The binder covers a largely positively charged surface on a YceI family protein from a Geodermatophilaceae bacterium. Much of this surface is made of loops, where arginines and lysines surround a hydrophobic patch formed by a proline and a phenylalanine. The binder, a 76-residue minibinder, meets it with two helices. All structures and binding effects here are computer predictions, not measurements.

Target sequence: MSPFSGSATTRLHAAPGTWTLTAPTTAGFSVGSLGVRKVAGTIPVITAQVDVAEDGSVHSVAAVLSIDRIDTGHTKRDKDLRRRGLLDLDTHPTLTFSSAQVTPGEAGWTVTGLLTAKGATRQITVQATTSEHDDGTVGVRLTGRLDRRDYGIKAPRFLISASVLFDIDARLRRT

Starting binder sequence: NVDLYSDEAKEFMKEMYKKYSKELIEDFKEDKRYELRRAGKDPDNVKFTPEDEEDIRFQYGYMPEAIVELYKELNQ

Computed backbone of the complex, before any changes:
Amino acid sequence: MSPFSGSATTRLHAAPGTWTLTAPTTAGFSVGSLGVRKVAGTIPVITAQVDVAEDGSVHSVAAVLSIDRIDTGHTKRDKDLRRRGLLDLDTHPTLTFSSAQVTPGEAGWTVTGLLTAKGATRQITVQATTSEHDDGTVGVRLTGRLDRRDYGIKAPRFLISASVLFDIDARLRRT
Amino acid sequence: NVDLYSDEAKEFMKEMYKKYSKELIEDFKEDKRYELRRAGKDPDNVKFTPEDEEDIRFQYGYMPEAIVELYKELNQ
Repeated sequence: MSPFSGSATTRLHAAPGTWTLTAPTTAGFSVGSLGVRKVAGTIPVITAQVDVAEDGSVHSVAAVLSIDRIDTGHTKRDKDLRRRGLLDLDTHPTLTFSSAQVTPGEAGWTVTGLLTAKGATRQITVQATTSEHDDGTVGVRLTGRLDRRDYGIKAPRFLISASVLFDIDARLRRT
Repeated sequence: NVDLYSDEAKEFMKEMYKKYSKELIEDFKEDKRYELRRAGKDPDNVKFTPEDEEDIRFQYGYMPEAIVELYKELNQ
């Protein structure tokens, strides 16, 4: 039984310490294209750190991703995404996230923080759930969405939907 | 494999290019209106910069490739 079942005031908790990125980790995203088509890809995670306080509450979450190495499975598209009007990767090769608030809920955490992409910083909210593994690592699944127009990423909506869905499977180890 | 050189494919390419050319400009205008609203400015005051015009030209050049990809998806 989840320790958080039944009460909105019950806090999720984790072992205290600093948790950092390990393998396997996949940061995936998808957008709509040309009607019902879906274009999906991945962005490598460079660093991730979660600090858990002595009381088991999550104090902070931070991550850096290498959007410069975006992979949509299509070489020409990945090259075109580098353009100034799209991702402008020569100028903005990374995504950075820093949490402002991490709130435990009934089934996971709600993480609110600032995402910087393409030189713009905007608040986003993501939902996180965890799973424990026999090797002492913790899997963290993060899901959410953003509107690419908030970051000045311009494209016709029939080619690239405004809404970008993301689904990240991170693996963390306490250090 | 999808036949990209059939009369059906050629007609599809022509019709979709016509359709999406009209939509391209409207989408760039709507993206500009979105930026204006976010900045607290009049969304009816849409003006394209030289950079916007370059981005629009790029998308016109990309449209044939995108339409070929669509045809392949619909005919698999």

Binder residue Y62, on helix 2, only grazes target K76, D80 and L159. What happens when Y62F removes its hydroxyl?

Result: Predicted affinity falls sharply, and the starting design is kept. The candidate cannot be placed on the target with confidence. A purely nonpolar ring may be a poor neighbour for charged K76 and D80.

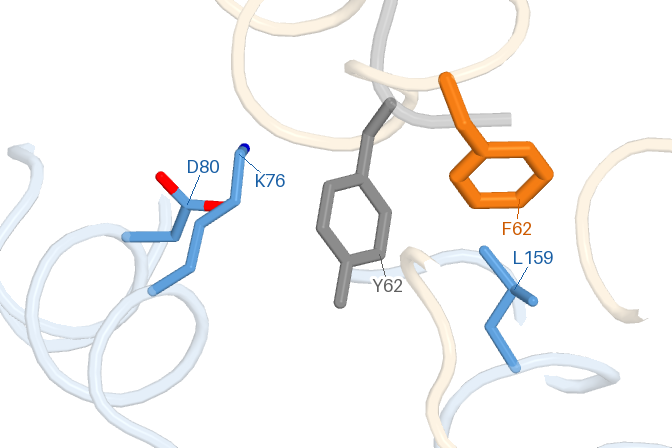
Y62F beside target K76, D80 and L159, with the old side chain in gray, the new one in orange and target residues in blue. Each close-up shows one of several predicted models, with close polar atoms joined by dashes; a bond that most other predictions lack is treated as absent in the text.

On helix 1, Y34 rests against target R149 and D150 and hydrogen-bonds to D150. How does the smaller, nonpolar side chain of Y34I fare?

Result: The substitution is expected to enhance affinity, and this becomes the best design so far. I34 only brushes R149, but binder D31 now meets target K154, and binder Y62 hydrogen-bonds to target D80. Binder E23, F28 and E30 lose contacts with the target's P156–F158 loop. The benefit may come from how the wider interface settles.

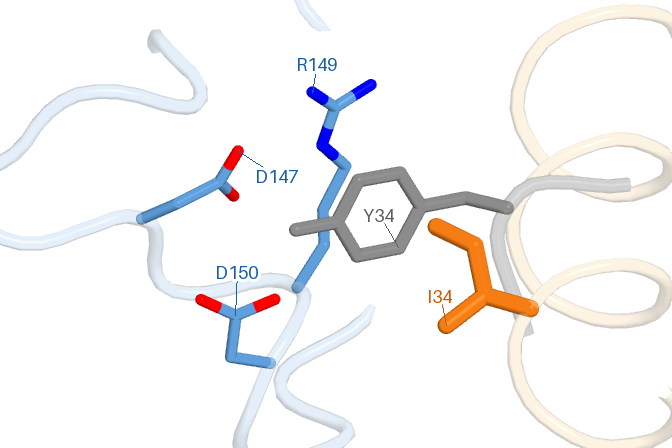
Y34I with target D147, R149 and D150.

With I34 in place, Y20 on helix 1 lies against target F158. What does a larger ring, Y20W, do here?

Result: Predicted affinity falls, so tyrosine stays. W20 reaches target K154, A155, P156 and F158, but the binder sits in a different pose. Making room for the bulky ring may cost more than its contacts return.

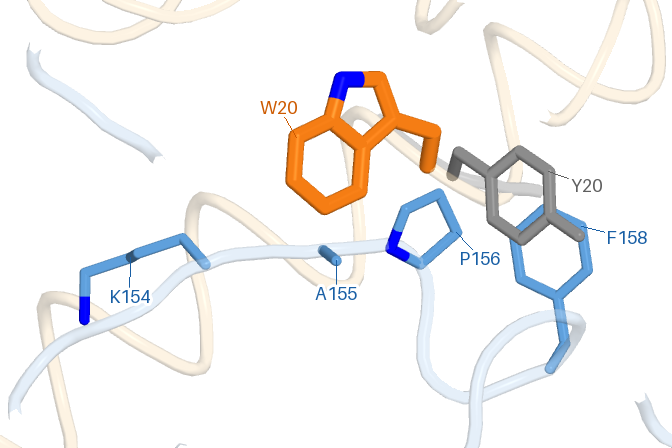
Y20W, with the designs overlaid, near target K154, A155, P156 and F158.

Binder Y62 now donates a hydrogen bond to target D80. What if Y62K puts a positive charge there?

Result: Predicted affinity rises, and K62 joins I34 in the best design so far. The lysine forms a salt bridge with D80, which apparently outweighs the like charge of nearby target K76. Elsewhere, binder L70 gains contact with target F158, and binder E54 switches its salt bridge from target R83 to R84. Together with Y62F, this suggests that the position needs a group able to pair with D80.

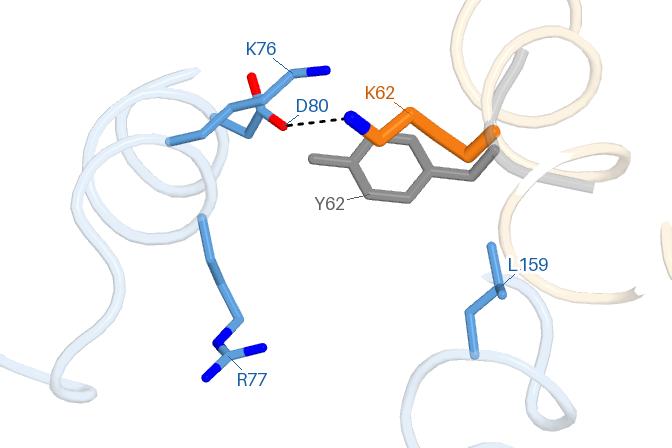
Y62K among target K76, R77, D80 and L159.

Back on helix 1, Y20 still touches target F158. How does Y20K, trading the ring for a flexible, charged chain, compare?

Result: This candidate is expected to bind with higher affinity, and K20 is carried forward. Lysine also lies against F158, presumably through its hydrocarbon stem, while binder E54 loses its bridge to target R84. These contacts do not explain the gain.

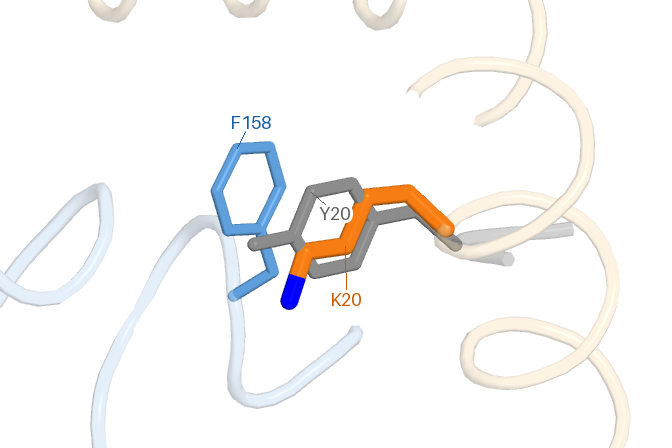
Y20K next to target F158.

One turn along helix 1, L24 sits against target P156. Given the positive charges on this surface, what do you expect from L24E?

Result: A large fall in predicted affinity leaves leucine in place. No reliable pose emerges. The likely problem is local: proline offers a nonpolar ring and nothing to compensate a carboxylate drawn out of water.

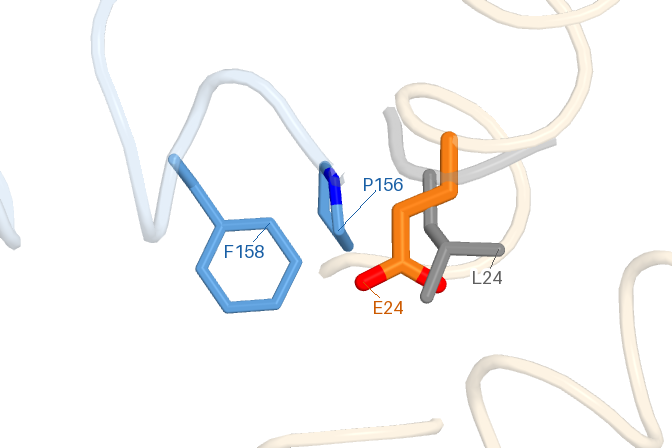
L24E with target P156 and F158.

Q59 contacts the same target P156 from helix 2. Does the hydrophobic ring of Q59F make a difference?

Result: Predicted affinity is about unchanged, and Q59 is retained. F59 touches target L86, A155, P156 and L159. Binder F28 also meets target A155, and binder D55 gains a salt bridge to target R83. Why these additions bring no advantage is unclear.

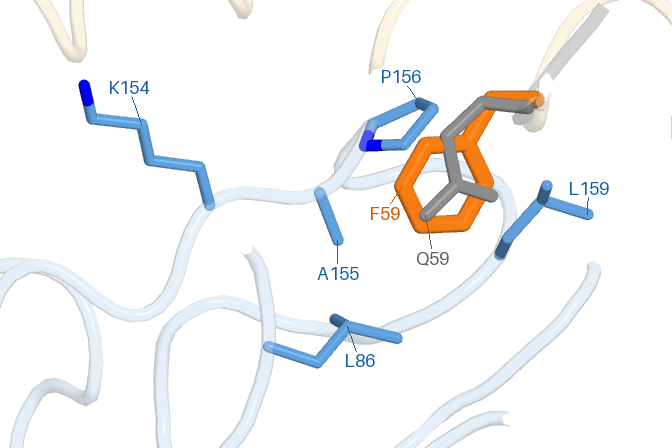
Q59F amid target L86, K154, A155, P156 and L159.

M63, on helix 2, leans on target F158. What follows when M63V shortens it while keeping it nonpolar?

Result: The substitution is expected to reduce affinity greatly and is set aside. V63 holds no lasting contact with the target, the pose shifts, and binder L70 loses F158 too. Valine probably lacks methionine's reach, and its branching is also less suited to a helix.

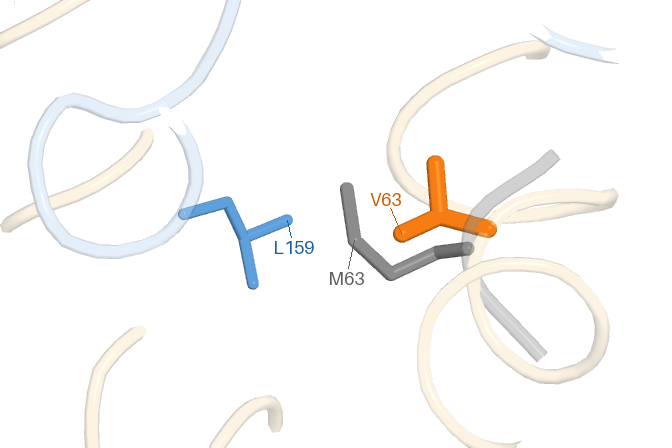
M63V in an overlay of the two designs, with target L159.

In the best design so far, E54 on helix 2 forms a salt bridge with target R83. How does an aromatic replacement, E54F, perform?

Result: Predicted affinity drops steeply, so E54 remains. The binder's placement becomes uncertain. Phenylalanine cannot supply the negative charge that this arginine-rich loop seems to favor.

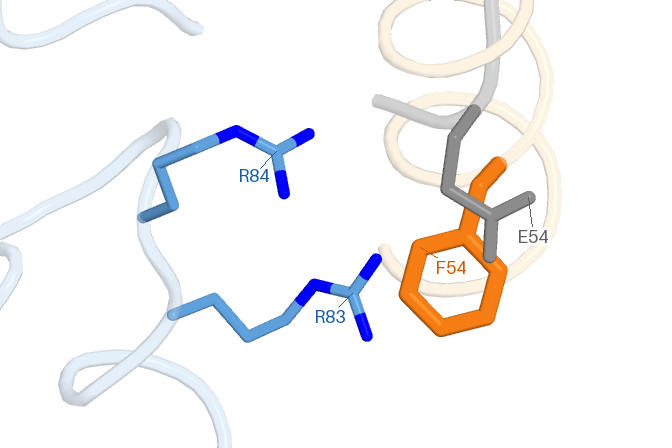
E54F laid onto the earlier design's pose, beside target R83 and R84.

D27, on helix 1, touches target P156 and R157, making both a hydrogen bond to the R157 backbone and a salt bridge to its side chain. What is the effect of D27Y?

Result: Affinity is predicted to fall far below that of the best design so far, which keeps D27. The candidate has no dependable pose. A large, neutral tyrosine probably cannot hold backbone and side chain at once as the compact carboxylate does.

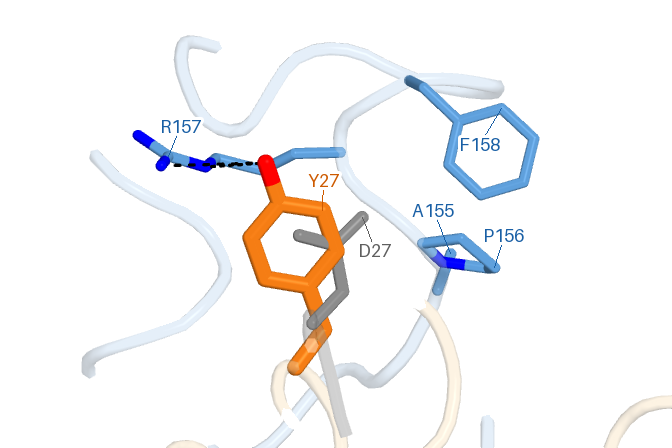
D27Y with target A155, P156, R157 and F158.

Binder K20 lies along target F158. What does K20F achieve by offering one phenylalanine to another?

Result: It is expected to reduce affinity, and lysine stays. F20 contacts F158, but binder L70 no longer does. Lysine outranks all three aromatic residues here, perhaps because a flexible chain with a water-friendly tip fits the edge of the patch more easily.

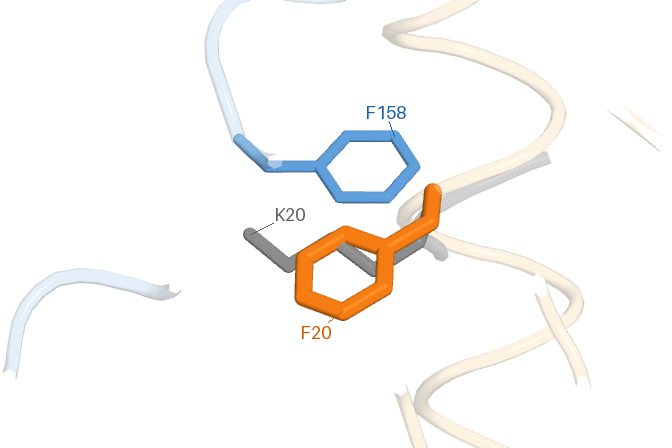
K20F beside target F158.

The ring of F58, on helix 2, rests on target D80 and R83. Does adding a hydroxyl through F58Y matter?

Result: Yes, predicted affinity falls a long way, and F58 is kept. Y58 has no persistent target contact, although binder M63 picks up target L159. There may be no room for the hydroxyl where the original ring sits.

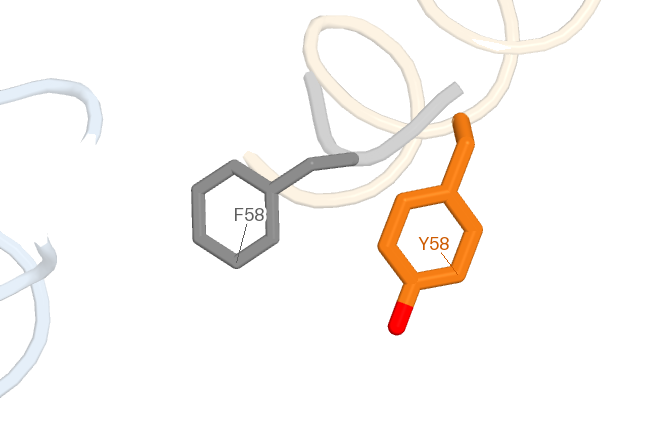
F58Y with the designs overlaid and no target residue near enough to draw.

Binder Q59 still touches target P156. What happens with the largest aromatic side chain, Q59W?

Result: Predicted affinity holds roughly level, leaving the best design so far as it is. W59 spreads over target L86, A155, P156, L159 and I160, while binder F28 and D55 gain the same contacts as with Q59F. The site appears to accept bulk without rewarding it.

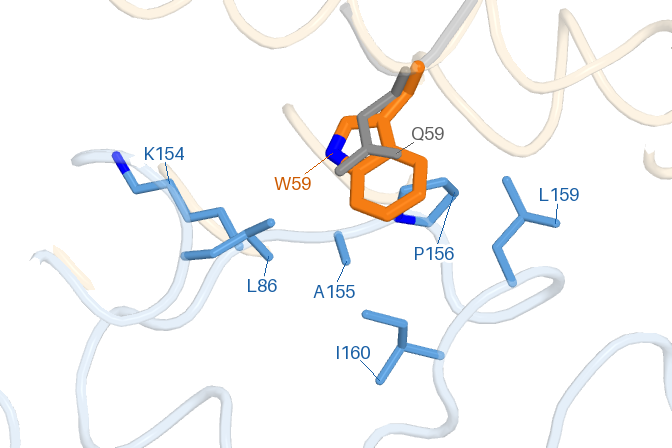
Q59W among target L86, K154, A155, P156, L159 and I160.

E35, on helix 1, makes a salt bridge with target K154. How does E35D, with the same charge on a chain one carbon shorter, compare?

Result: A large reduction in affinity is expected, so glutamate stays. No well-defined complex is predicted. Aspartate may be too short to reach K154, and it also tends to stabilize helices less than glutamate.

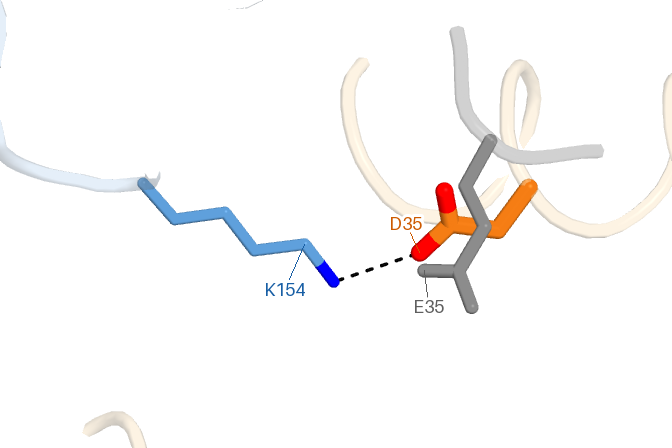
E35D near target K154.

R38, also on helix 1, forms a salt bridge with target D150 while pressing against like-charged target R122. Which way does the neutral, shorter R38N tip the balance?

Result: Predicted affinity falls heavily, and R38 is retained. N38 only skims R122 and D150, and the pose moves. Binder K32 leaves the like charge of target K154, but binder M63 loses target F158. The bridge to D150 seems worth more than any relief from repulsion.

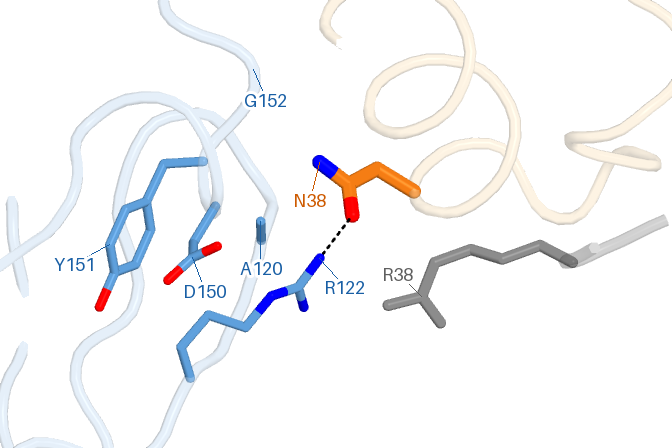
R38N, with the designs overlaid, near target A120, R122, D150, Y151 and G152.

L70, toward the end of helix 2, touches target F158. What comes of making it acidic with L70E?

Result: The candidate's predicted affinity is lower, and leucine remains. E70 finds no stable partner on the target, though binder E23 now reaches F158. Losing a nonpolar contact with that ring is the likely cost.

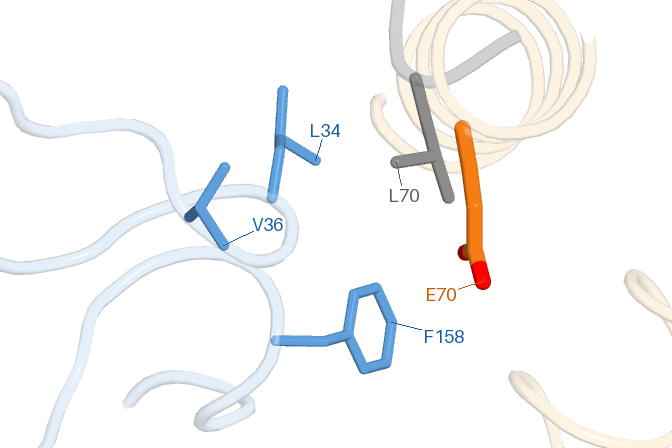
L70E with target L34, V36 and F158.

K29, on helix 1, has no consistent contact with the target. What does K29R, exchanging one positive side chain for another, do?

Result: Little changes in predicted affinity, and K29 is kept. Arginine also stays clear of the target, although binder F28 gains contact with target P156. This fits a conservative substitution outside the interface.

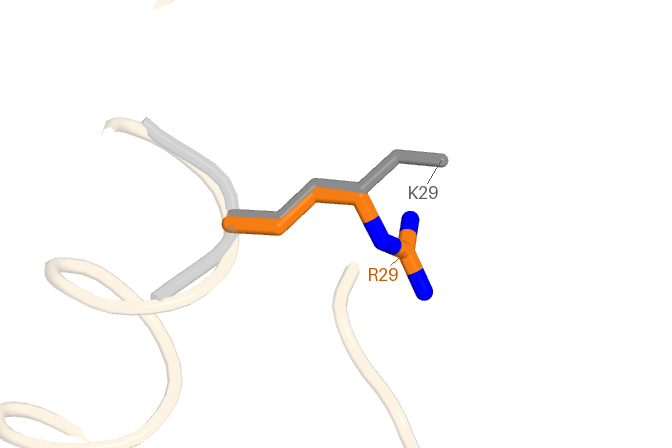
K29R, with no target residue close enough to show.

Consider binder Q59 against target P156 again. How does Q59Y, combining a ring with a polar tip, fare?

Result: Affinity is expected to stay about the same, so glutamine remains. Y59 contacts target A155, P156 and L159, binder F28 meets P156, and binder D55 bridges to target R83. As with phenylalanine and tryptophan, a broader contact does not bring a higher predicted affinity.

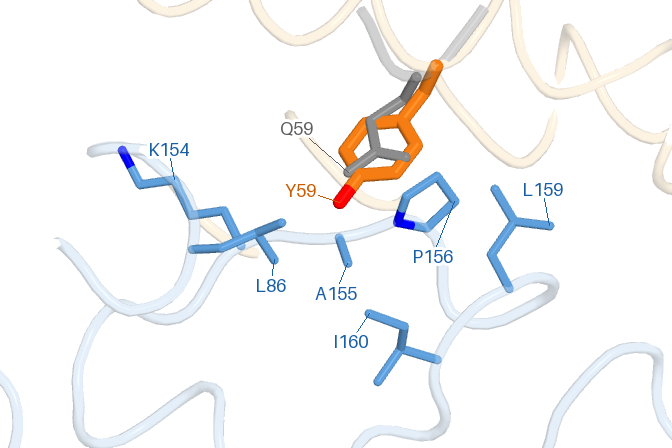
Q59Y with target L86, K154, A155, P156, L159 and I160.

The best design overall carries Y20K, Y34I and Y62K. Its predicted affinity is far above that of the starting design, and its interface is modelled with confidence.

Final binder sequence: NVDLYSDEAKEFMKEMYKKKSKELIEDFKEDKRIELRRAGKDPDNVKFTPEDEEDIRFQYGKMPEAIVELYKELNQ

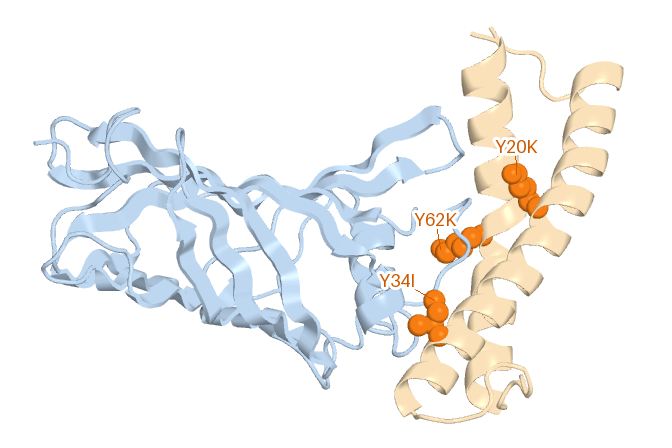
The whole final complex, with the target in pale blue, the binder in pale orange and the Y20K, Y34I and Y62K side chains as orange spheres.

For this target, the predictions favor a nonpolar core surrounded by well-placed charges. Binder L24 covers target P156, M63 and L70 cover target F158, and F58 lays a plain phenyl ring against target D80 and R83. Around them, acidic binder residues meet the target's basic ones: D27 with R157, E35 and D52 with K154, E54 with R83, D55 with R84, and E69 and E73 with R37. Of these acids, only D27, E35 and E54 are tested by substitution. The target's D150 and D80 call for long, positive side chains, supplied by binder R38 and K62.

The predictions also prefer lysine to an aromatic ring at binder positions 20 and 62, and isoleucine to tyrosine at 34, while position 59 takes glutamine or a ring about equally well. They argue against putting acids on the hydrophobic patch, removing the charges at 27, 38 or 54, shortening E35 or M63, and adding a hydroxyl to F58.